# Mutating a minibinder against a GNAT family acetyltransferase

Target, an N-acetyltransferase from Actinomycetes (possibly a single domain of it): MLLDGEPFGLVQRCRLADYPEYLAELVEQADVPEGAVSVDYLIGDPRRAGRGLGTLMLRAVIEATWSDHPDATAMLVPVHVGNTASWRALEKAGMRRVAEVSLEPDNPLDDRAHHLYRIDRPAGDLMT

Starting binder, 64 residues: NNFYRFLKRIKKFNPKDEYFLVYDPNVKFEKFIVFSRKELIELASKVLSPEEIEYIEKELKENQ

Structure prediction before any mutation:
Amino acid sequence: MLLDGEPFGLVQRCRLADYPEYLAELVEQADVPEGAVSVDYLIGDPRRAGRGLGTLMLRAVIEATWSDHPDATAMLVPVHVGNTASWRALEKAGMRRVAEVSLEPDNPLDDRAHHLYRIDRPAGDLMT
Amino acid sequence: NNFYRFLKRIKKFNPKDEYFLVYDPNVKFEKFIVFSRKELIELASKVLSPEEIEYIEKELKENQ
């Protein structure tokens, strides 16, 4: 399998602690473990849309996160309830819905309703 | 629509964020440390169309 010089997606990852106002808002509505991370992504090539590429990207970023961030025990991702493709990709990547939260939407025409998804670091992956 | 997600990232730029370009289904990543909004736009231009980039840049100018 050959690596193409054309990327199809861009992933952003952050520590929630680096967004203190956002973190405070989220903590009022859900359980947020210390050191939690979050991700967002986009897929630019429409020829690759619908091939489950979002799920594949999410699985890979989740796996990389546990070694990249040794202090992170969970990843939390809010997704607008209307963004069915996005939250289905999160579920297929192994995340579970844990809360309904009210957050400022990315699209200003949307309401504030979001699903909150979570995945925990595997117990066998812990370092002593 | 991923456009609003990315526009939000540009407006609330945080240099501690990690960015990854993703190249194929075998999950090959290229990691970037991005120090400015201009660098982030350049990174996104590898994935977004020129029309999408032009619209983002126009929106940023109109908000100044």

The site centered on a target strand running from Phe8 to Arg13, with which the binder's first strand paired through backbone hydrogen bonds. On one side, the binder's second strand lay against the target helix carrying Ala60 and Val61. On the other, its first helix faced the target's Leu42 and the acidic Asp40 and Asp106.

All structures and binding outcomes here were computed predictions, not measured results. Each mutant was made from, and compared with, the best design so far, called the parent.

## 1. Positions 9 and 19

The mutant had histidine in place of Arg9, a first-helix residue touching target Gln12, and tryptophan in place of Tyr19, a first-strand residue resting on target Leu10 and Gln12.

The calculation favored the pair, and this mutant became the parent. His9 kept the Gln12 contact and added a hydrogen bond to target Asp40, while Trp19 extended its packing to target Val11. A new polar link and a broader ring over the strand could each have helped.

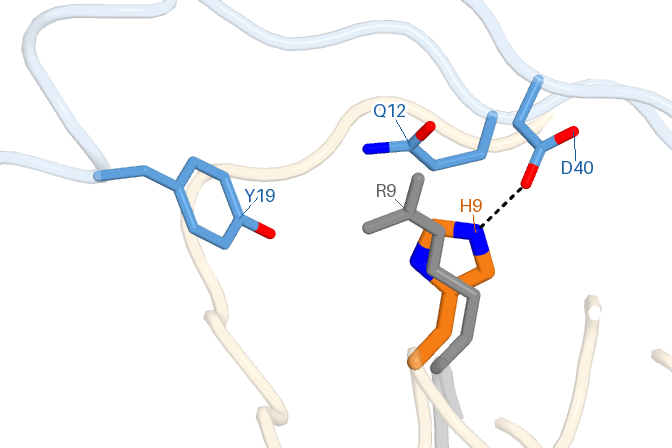
Histidine (orange) in place of Arg9 (gray), with target Gln12, Tyr19 and Asp40 in blue. Dashes in these pictures mark polar contacts in a single prediction; the discussion ignores those that don't recur across predictions.

## 2. Positions 22 and 29

Alanine went in place of Val22, which paired with target Phe8 and Gly9 and touched Met57. Isoleucine went in place of Phe29, which lay on target Ala60 and Val61.

Computed binding went up, and both mutations were carried forward. The smaller residues kept their partners, while binder Phe20 gained contact with target Val61 and binder Val27 with target Phe8. Trimming bulk may have let the sheet settle closer.

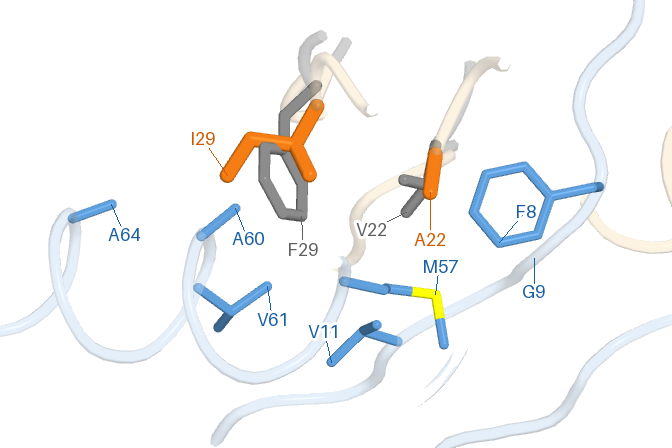
Alanine in place of Val22 and isoleucine in place of Phe29, near target Phe8, Met57, Ala60 and Val61.

## 3. Positions 2, 17 and 27

This mutant carried tryptophan in place of Asn2, asparagine in place of Asp17 and isoleucine in place of Val27. Asn2 had touched target Leu42 and bonded to the Ile43 backbone, Asp17 had hydrogen-bonded to target Gln12 and Tyr19, and Val27 had nestled against target Phe8, Leu56 and Met57.

It was strongly disfavored by the calculation. Trp2 spread across target Gln12 and Asp40 to Leu42, but neighboring helix residues lost contacts, suggesting that the ring displaced them. Asn17 also gave up Gln12, and Ile27 gave up Met57.

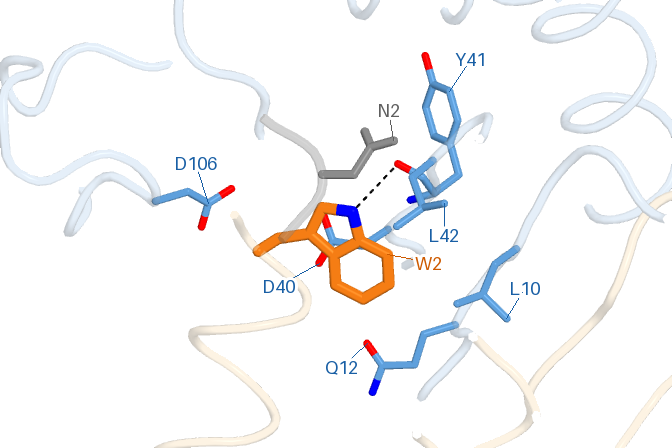
Tryptophan in place of Asn2 near target Gln12, Asp40, Tyr41 and Leu42, with the parent laid onto the mutant's pose.

## 4. Positions 16, 27 and 48

Aspartate was put in place of Lys16, the salt-bridge partner of target Asp18. With it came alanine in place of Val27, from the patch around target Phe8, and glutamine in place of Leu48, which touched target Leu42.

Computed binding fell steeply, and no reliable placement of the binder emerged. Setting an acid beside target Asp18 and weakening hydrophobic contacts were both plausible causes.

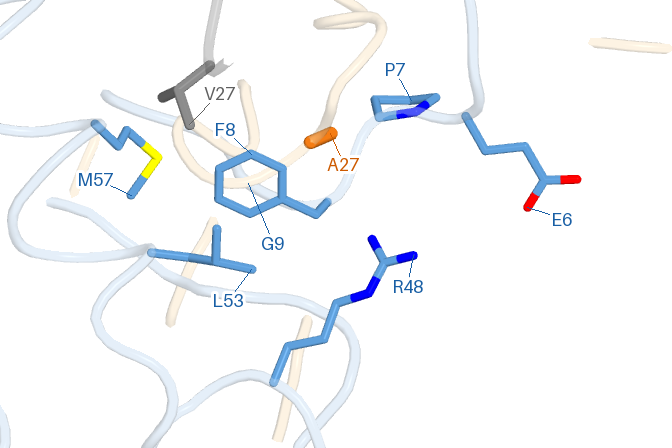
Alanine in place of Val27 near target Phe8, Leu53 and Met57, with the mutant laid onto the parent's pose.

## 5. Positions 29 and 47

The mutations were tyrosine in place of Ile29, on target Ala60 and Val61, and threonine in place of Val47, which covered target Pro7, Phe8 and Gly9 from the binder's second helix.

The calculation went heavily against this mutant. Tyr29 retained only Ala60, and Thr47 only Gly9. Each brought a hydroxyl to a largely nonpolar surface, probably a poor exchange.

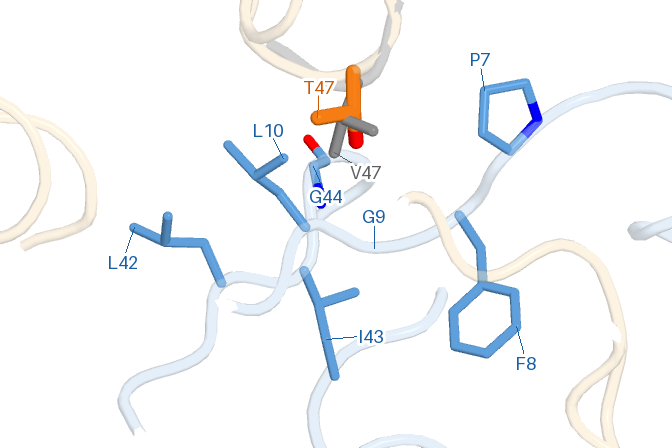
Threonine in place of Val47, beside target Pro7, Phe8 and Gly9.

## 6. Positions 18 and 22

Isoleucine in place of Glu18 was combined with histidine in place of Ala22. Glu18 had paired with the backbone of target Arg13, formed a salt bridge with its side chain and hydrogen-bonded to target His69. Ala22 had sat against target Phe8, Gly9 and Met57.

Computed binding dropped sharply, leaving the pose uncertain. Isoleucine could not supply glutamate's polar links, and histidine may have been too large for its slot.

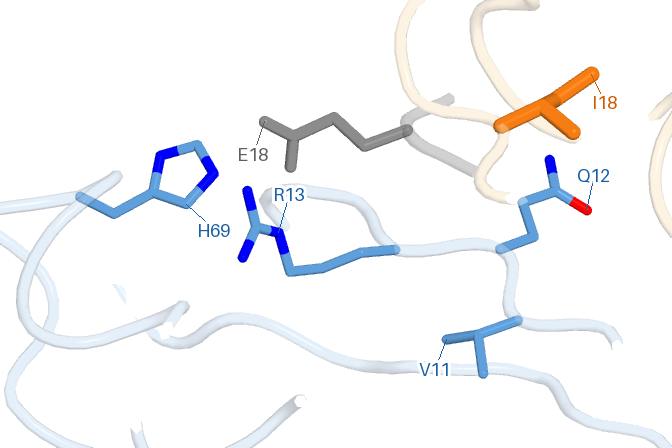
Isoleucine in place of Glu18, near target Arg13 and His69.

## 7. Positions 18 and 24

Here tyrosine stood in place of Glu18, the partner of target Arg13 and His69, and asparagine in place of Asp24, a loop residue touching target Phe8.

The mutant was strongly disfavored and had no dependable modelled pose. Both mutations removed a negative charge. Losing the Arg13 salt bridge was a likely cause, though position 24 may have contributed.

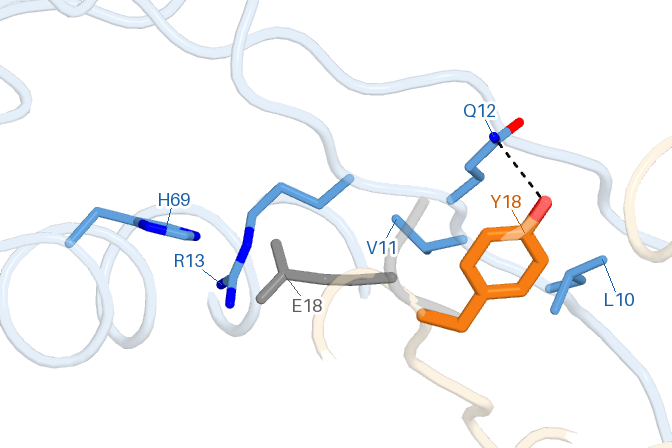
Tyrosine in place of Glu18, near target Gln12, Arg13 and His69.

## 8. Positions 5 and 23

Asparagine went in place of Arg5, which touched target Asp40 and bonded to the Tyr41 backbone. Valine went in place of Tyr23, which lay along target Leu3, Glu6 and Pro7.

Computed binding was essentially unchanged, and the parent was kept. Asn5 touched target Asp40 and Asp106, and Val23 stayed by Glu6 and Pro7. New hydrogen bonds from binder Asn2 and Asp24 may have offset any loss.

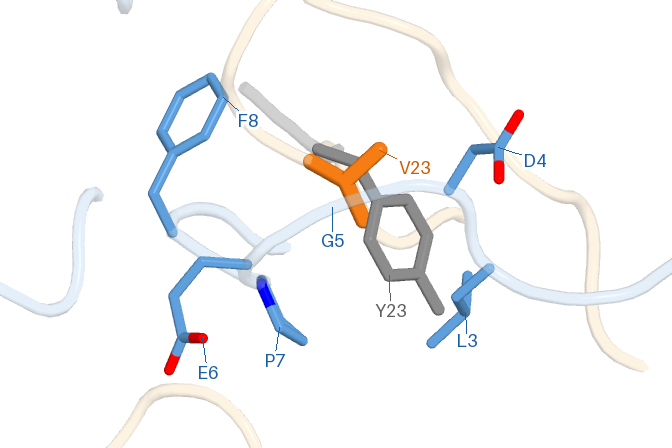
Valine in place of Tyr23, along the target segment from Leu3 to Phe8.

## 9. Positions 46 and 47

This mutant had isoleucine in place of Lys46, which only grazed target Pro7, and glutamate in place of Val47, the cover for target Pro7 to Gly9.

Computed binding went down. Ile46 remained marginal, whereas Glu47 left the patch for target Gly44, and binder Leu48 lost target Leu42. As with threonine, a polar residue seemed ill suited to position 47.

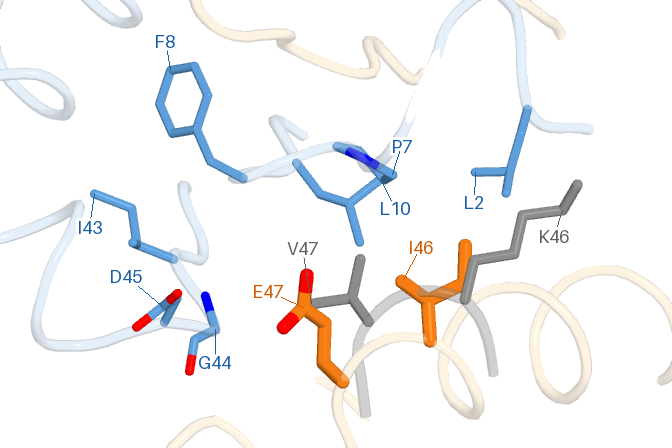
Isoleucine in place of Lys46 and glutamate in place of Val47 near target Pro7, Phe8 and Gly44, with the parent laid onto the mutant's pose.

## 10. Positions 14, 17 and 18

The mutations were tyrosine in place of Asn14, glutamate in place of Asp17 and serine in place of Glu18. Asn14 had bonded to the backbone of target Asp18 and touched Tyr19, Asp17 had bonded to target Gln12 and Tyr19, and Glu18 had held target Arg13 and His69.

The calculation disfavored them by a wide margin, and the binder shifted. Tyr14 and Glu17 touched target Tyr19 without the old hydrogen bonds, Glu17 approached the like-charged target Asp18, and Ser18 kept only backbone pairing. Binder Lys16 lost its salt bridge too, so the polar network appeared to have unraveled.

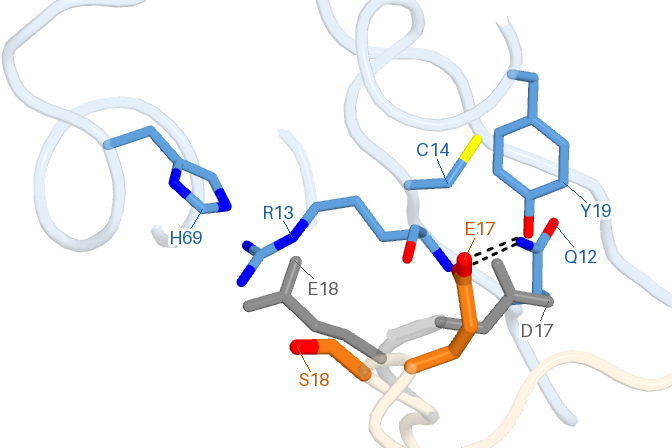
Glutamate in place of Asp17 and serine in place of Glu18, near target Gln12, Arg13, Tyr19 and His69.

## 11. Positions 20, 21 and 31

Tyrosine was tried in place of Phe20, which paired with target Val11 and lay against Arg13 and Val61. It was joined by asparagine in place of Leu21, next to target Pro7, and glutamate in place of Lys31, near the like-charged target Arg13.

A large fall in computed binding followed, with no trustworthy pose. Any electrostatic benefit from Glu31 was presumably outweighed by making the pairing strand more polar.

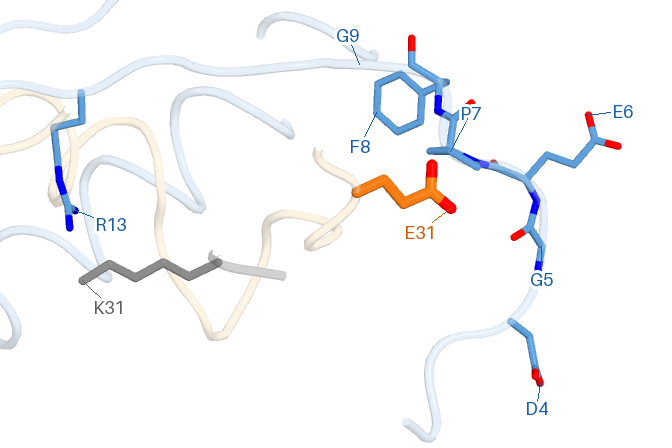
Glutamate in place of Lys31, shown with target Arg13 and Asp4 to Gly9, with the mutant laid onto the parent's pose.

## 12. Positions 2 and 29

The mutant carried arginine in place of Asn2, beside target Leu42 and Ile43, and methionine in place of Ile29, on target Ala60 and Val61.

It was heavily disfavored, and the pose moved. Arg2 formed a salt bridge with target Asp40, but Met29 ended up by target Gln12 to Cys14 and Tyr19, and binder Val27 lost target Phe8. The new bridge apparently could not make up for leaving the hydrophobic surface.

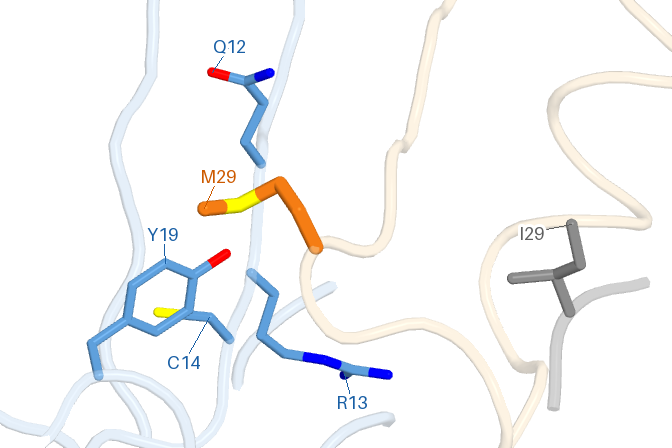
Methionine in place of Ile29 near target Gln12, Arg13, Cys14 and Tyr19, with the parent laid onto the mutant's pose.

## 13. Positions 17 and 20

Glutamate went in place of Asp17, the partner of target Gln12 and Tyr19, and tyrosine in place of Phe20, which lay on target Val11, Arg13 and Val61.

Computed binding went far down. Glu17 lost the hydrogen bond to Gln12. Tyr20 bonded to target Arg13 and Asp68 but no longer packed against Val11. Those losses may have outweighed the new bonds, although the contacts did not fully explain so large a drop.

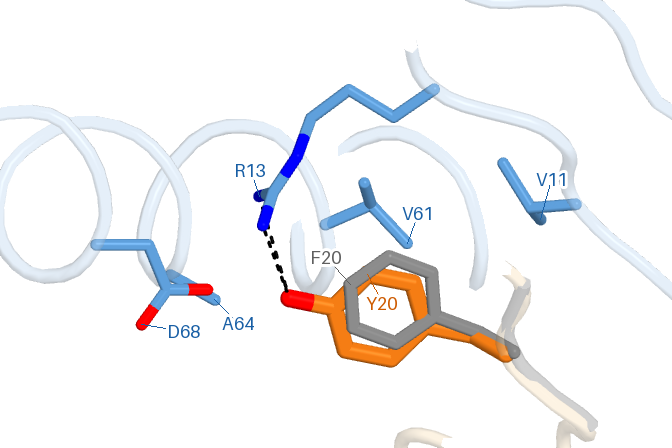
Tyrosine in place of Phe20, among target Val11, Arg13, Val61 and Asp68.

## 14. Positions 5 and 29

Tyrosine in place of Arg5, which met target Asp40 and Tyr41, was paired with valine in place of Ile29, which met target Ala60 and Val61.

The calculation was indifferent, so the parent stayed. Tyr5 merely brushed target Asp40 and Asp106, and Val29 kept Ala60 alone. Arginine again looked dispensable, and a smaller branched hydrophobe seemed adequate at position 29.

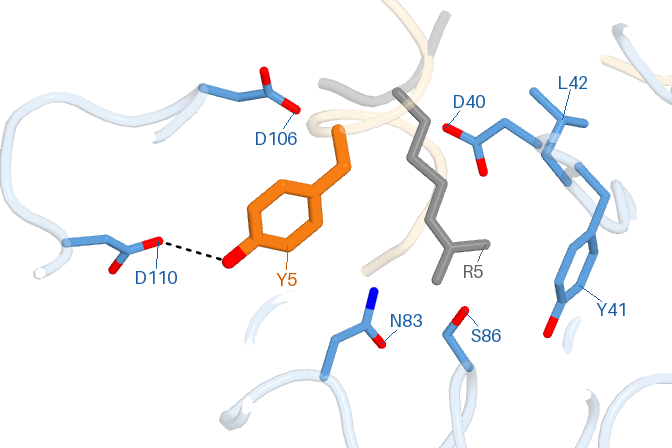
Tyrosine in place of Arg5, near target Asp40, Tyr41 and Asp106.

## 15. Positions 23 and 30

This mutant had serine in place of Tyr23, along target Leu3, Glu6 and Pro7, and lysine in place of Glu30, which touched target Leu3.

Computed binding held about level, and neither mutation was retained. Ser23 only skimmed the target and Lys30 had no lasting partner, while binder Asp24 gained backbone pairing with target Glu6. The original side chains probably contributed little.

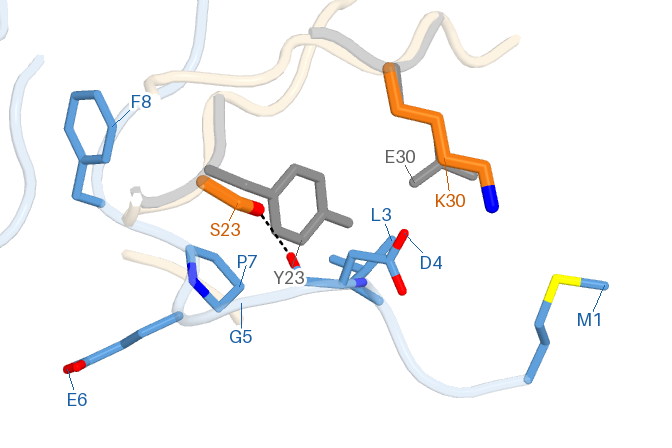
Serine in place of Tyr23 and lysine in place of Glu30, near target Leu3, Glu6 and Pro7.

## 16. Positions 14 and 23

Tryptophan was put in place of Asn14, which bonded to the target Asp18 backbone, and phenylalanine in place of Tyr23, beside target Leu3, Glu6 and Pro7.

The calculation disfavored the mutant. Phe23 kept tyrosine's contacts and added target Gly5, while Trp14 rested on target Asp18 and Tyr19 without the hydrogen bond. Since position 23 had tolerated larger changes, tryptophan was the likelier cause.

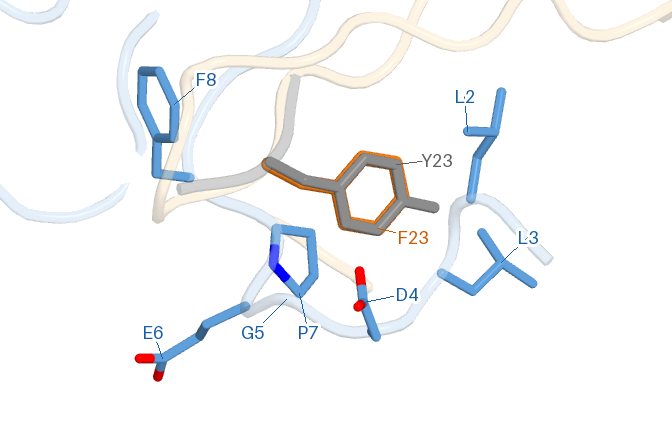
Phenylalanine in place of Tyr23, beside target Leu3, Gly5, Glu6 and Pro7.

## 17. Positions 16 and 18

The mutations were arginine in place of Lys16 and methionine in place of Glu18, residues that had formed salt bridges with target Asp18 and Arg13, respectively.

Computed binding plunged, and the binder could not be placed with confidence. Arginine preserved the positive charge, so suspicion fell on the loss of Glu18, though that change was never tested alone.

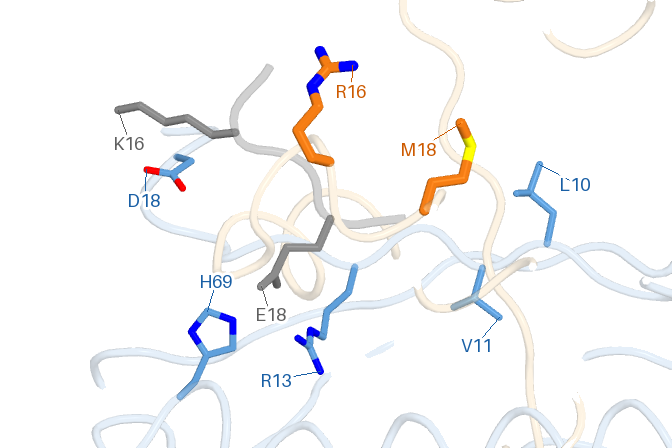
Arginine in place of Lys16 and methionine in place of Glu18 near target Arg13, Asp18 and His69, with the mutant laid onto the parent's pose.

## 18. Positions 14, 22 and 28

Histidine went in place of Asn14, by target Asp18 and Tyr19, and leucine in place of Ala22, against target Phe8, Gly9 and Met57. Aspartate went in place of Lys28, which touched target Leu3.

The combination was strongly disfavored by the calculation. His14 and Asp28 kept the old contacts, and Leu22 additionally reached target Val11. However, binder Ile29 lifted off target Ala60 and Val61, and binder Lys16 lost its salt bridge. Leucine may have wedged the surfaces apart.

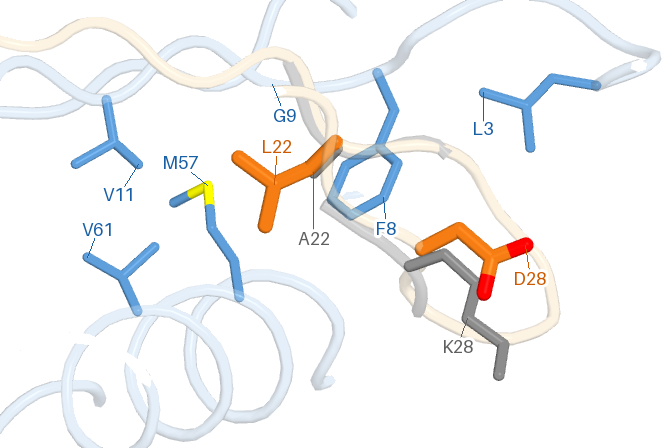
Leucine in place of Ala22 and aspartate in place of Lys28, near target Leu3, Phe8, Val11 and Met57.

## 19. Positions 6, 11 and 25

This mutant had isoleucine in place of Phe6, which lay on target Leu10 and Leu42, leucine in place of Lys11 and lysine in place of Pro25. Neither Lys11 nor Pro25 had a steady target partner.

Computed binding went up, and all three were kept. Ile6 touched target Asp40 and Leu42, Leu11 still had no regular contact, and Lys25 formed backbone pairing with target Asp4. Binder Asn2 gained hydrogen bonds to target Tyr41 and Asn83, though a few contacts elsewhere were lost. Replacing proline supplied a backbone NH and may have extended the pairing, but no mutation could be credited alone.

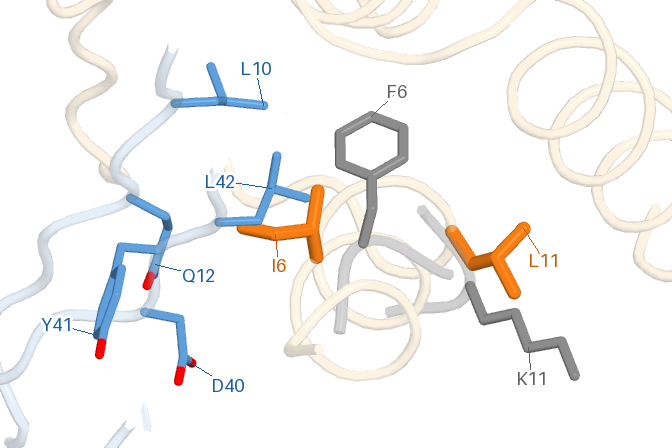
Isoleucine in place of Phe6 and leucine in place of Lys11, near target Leu10, Asp40 and Leu42.

## The best design

Mutant 19, which also inherited the mutations of mutants 1 and 2, was the best overall: NNFYRILKHILKFNPKDEWFLAYDKNVKIEKFIVFSRKELIELASKVLSPEEIEYIEKELKENQ

Its predicted binding was far better than that of the starting binder, and its interface was modelled with confidence.

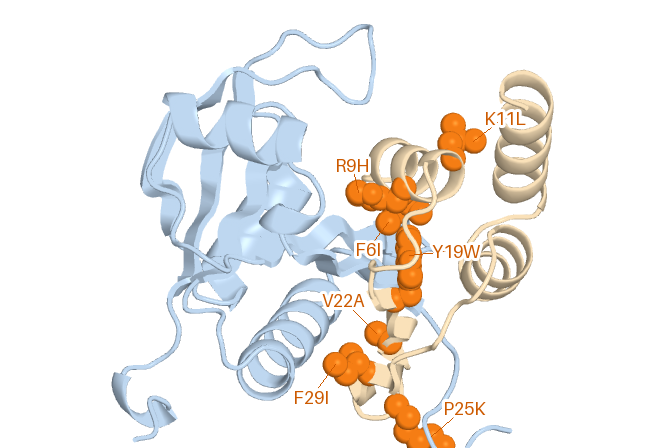
The final complex, with the target pale blue, the binder pale orange and side chains that differ from the start as orange spheres.

## What the predictions favored

Because mutations always came in groups, preferences at single positions remained inferences. The predictions favored a binder strand paired along target Phe8 to Arg13, continuing through a proline-free loop toward target Asp4. On that strand, they favored glutamate at 18 for target Arg13 and His69, a broad aromatic at 19, phenylalanine at 20 and a small residue at 22.

Around it, the favored binder had compact hydrophobes at 27, 29 and 47, covering target Pro7, Phe8, Met57, Ala60 and Val61. Its Asn14, Lys16 and Asp17 met target Gln12, Asp18 and Tyr19, while Asn2, Ile6 and His9 served the region around target Asp40. Positions 5 and 23 appeared permissive.

The calculation disfavored mutants that removed Glu18, put bulk at 2, 14 or 22, altered Asp17, or placed polar groups at 20 or 47. Extra contacts were seldom favored when they came at the expense of strand packing or the polar network beside it.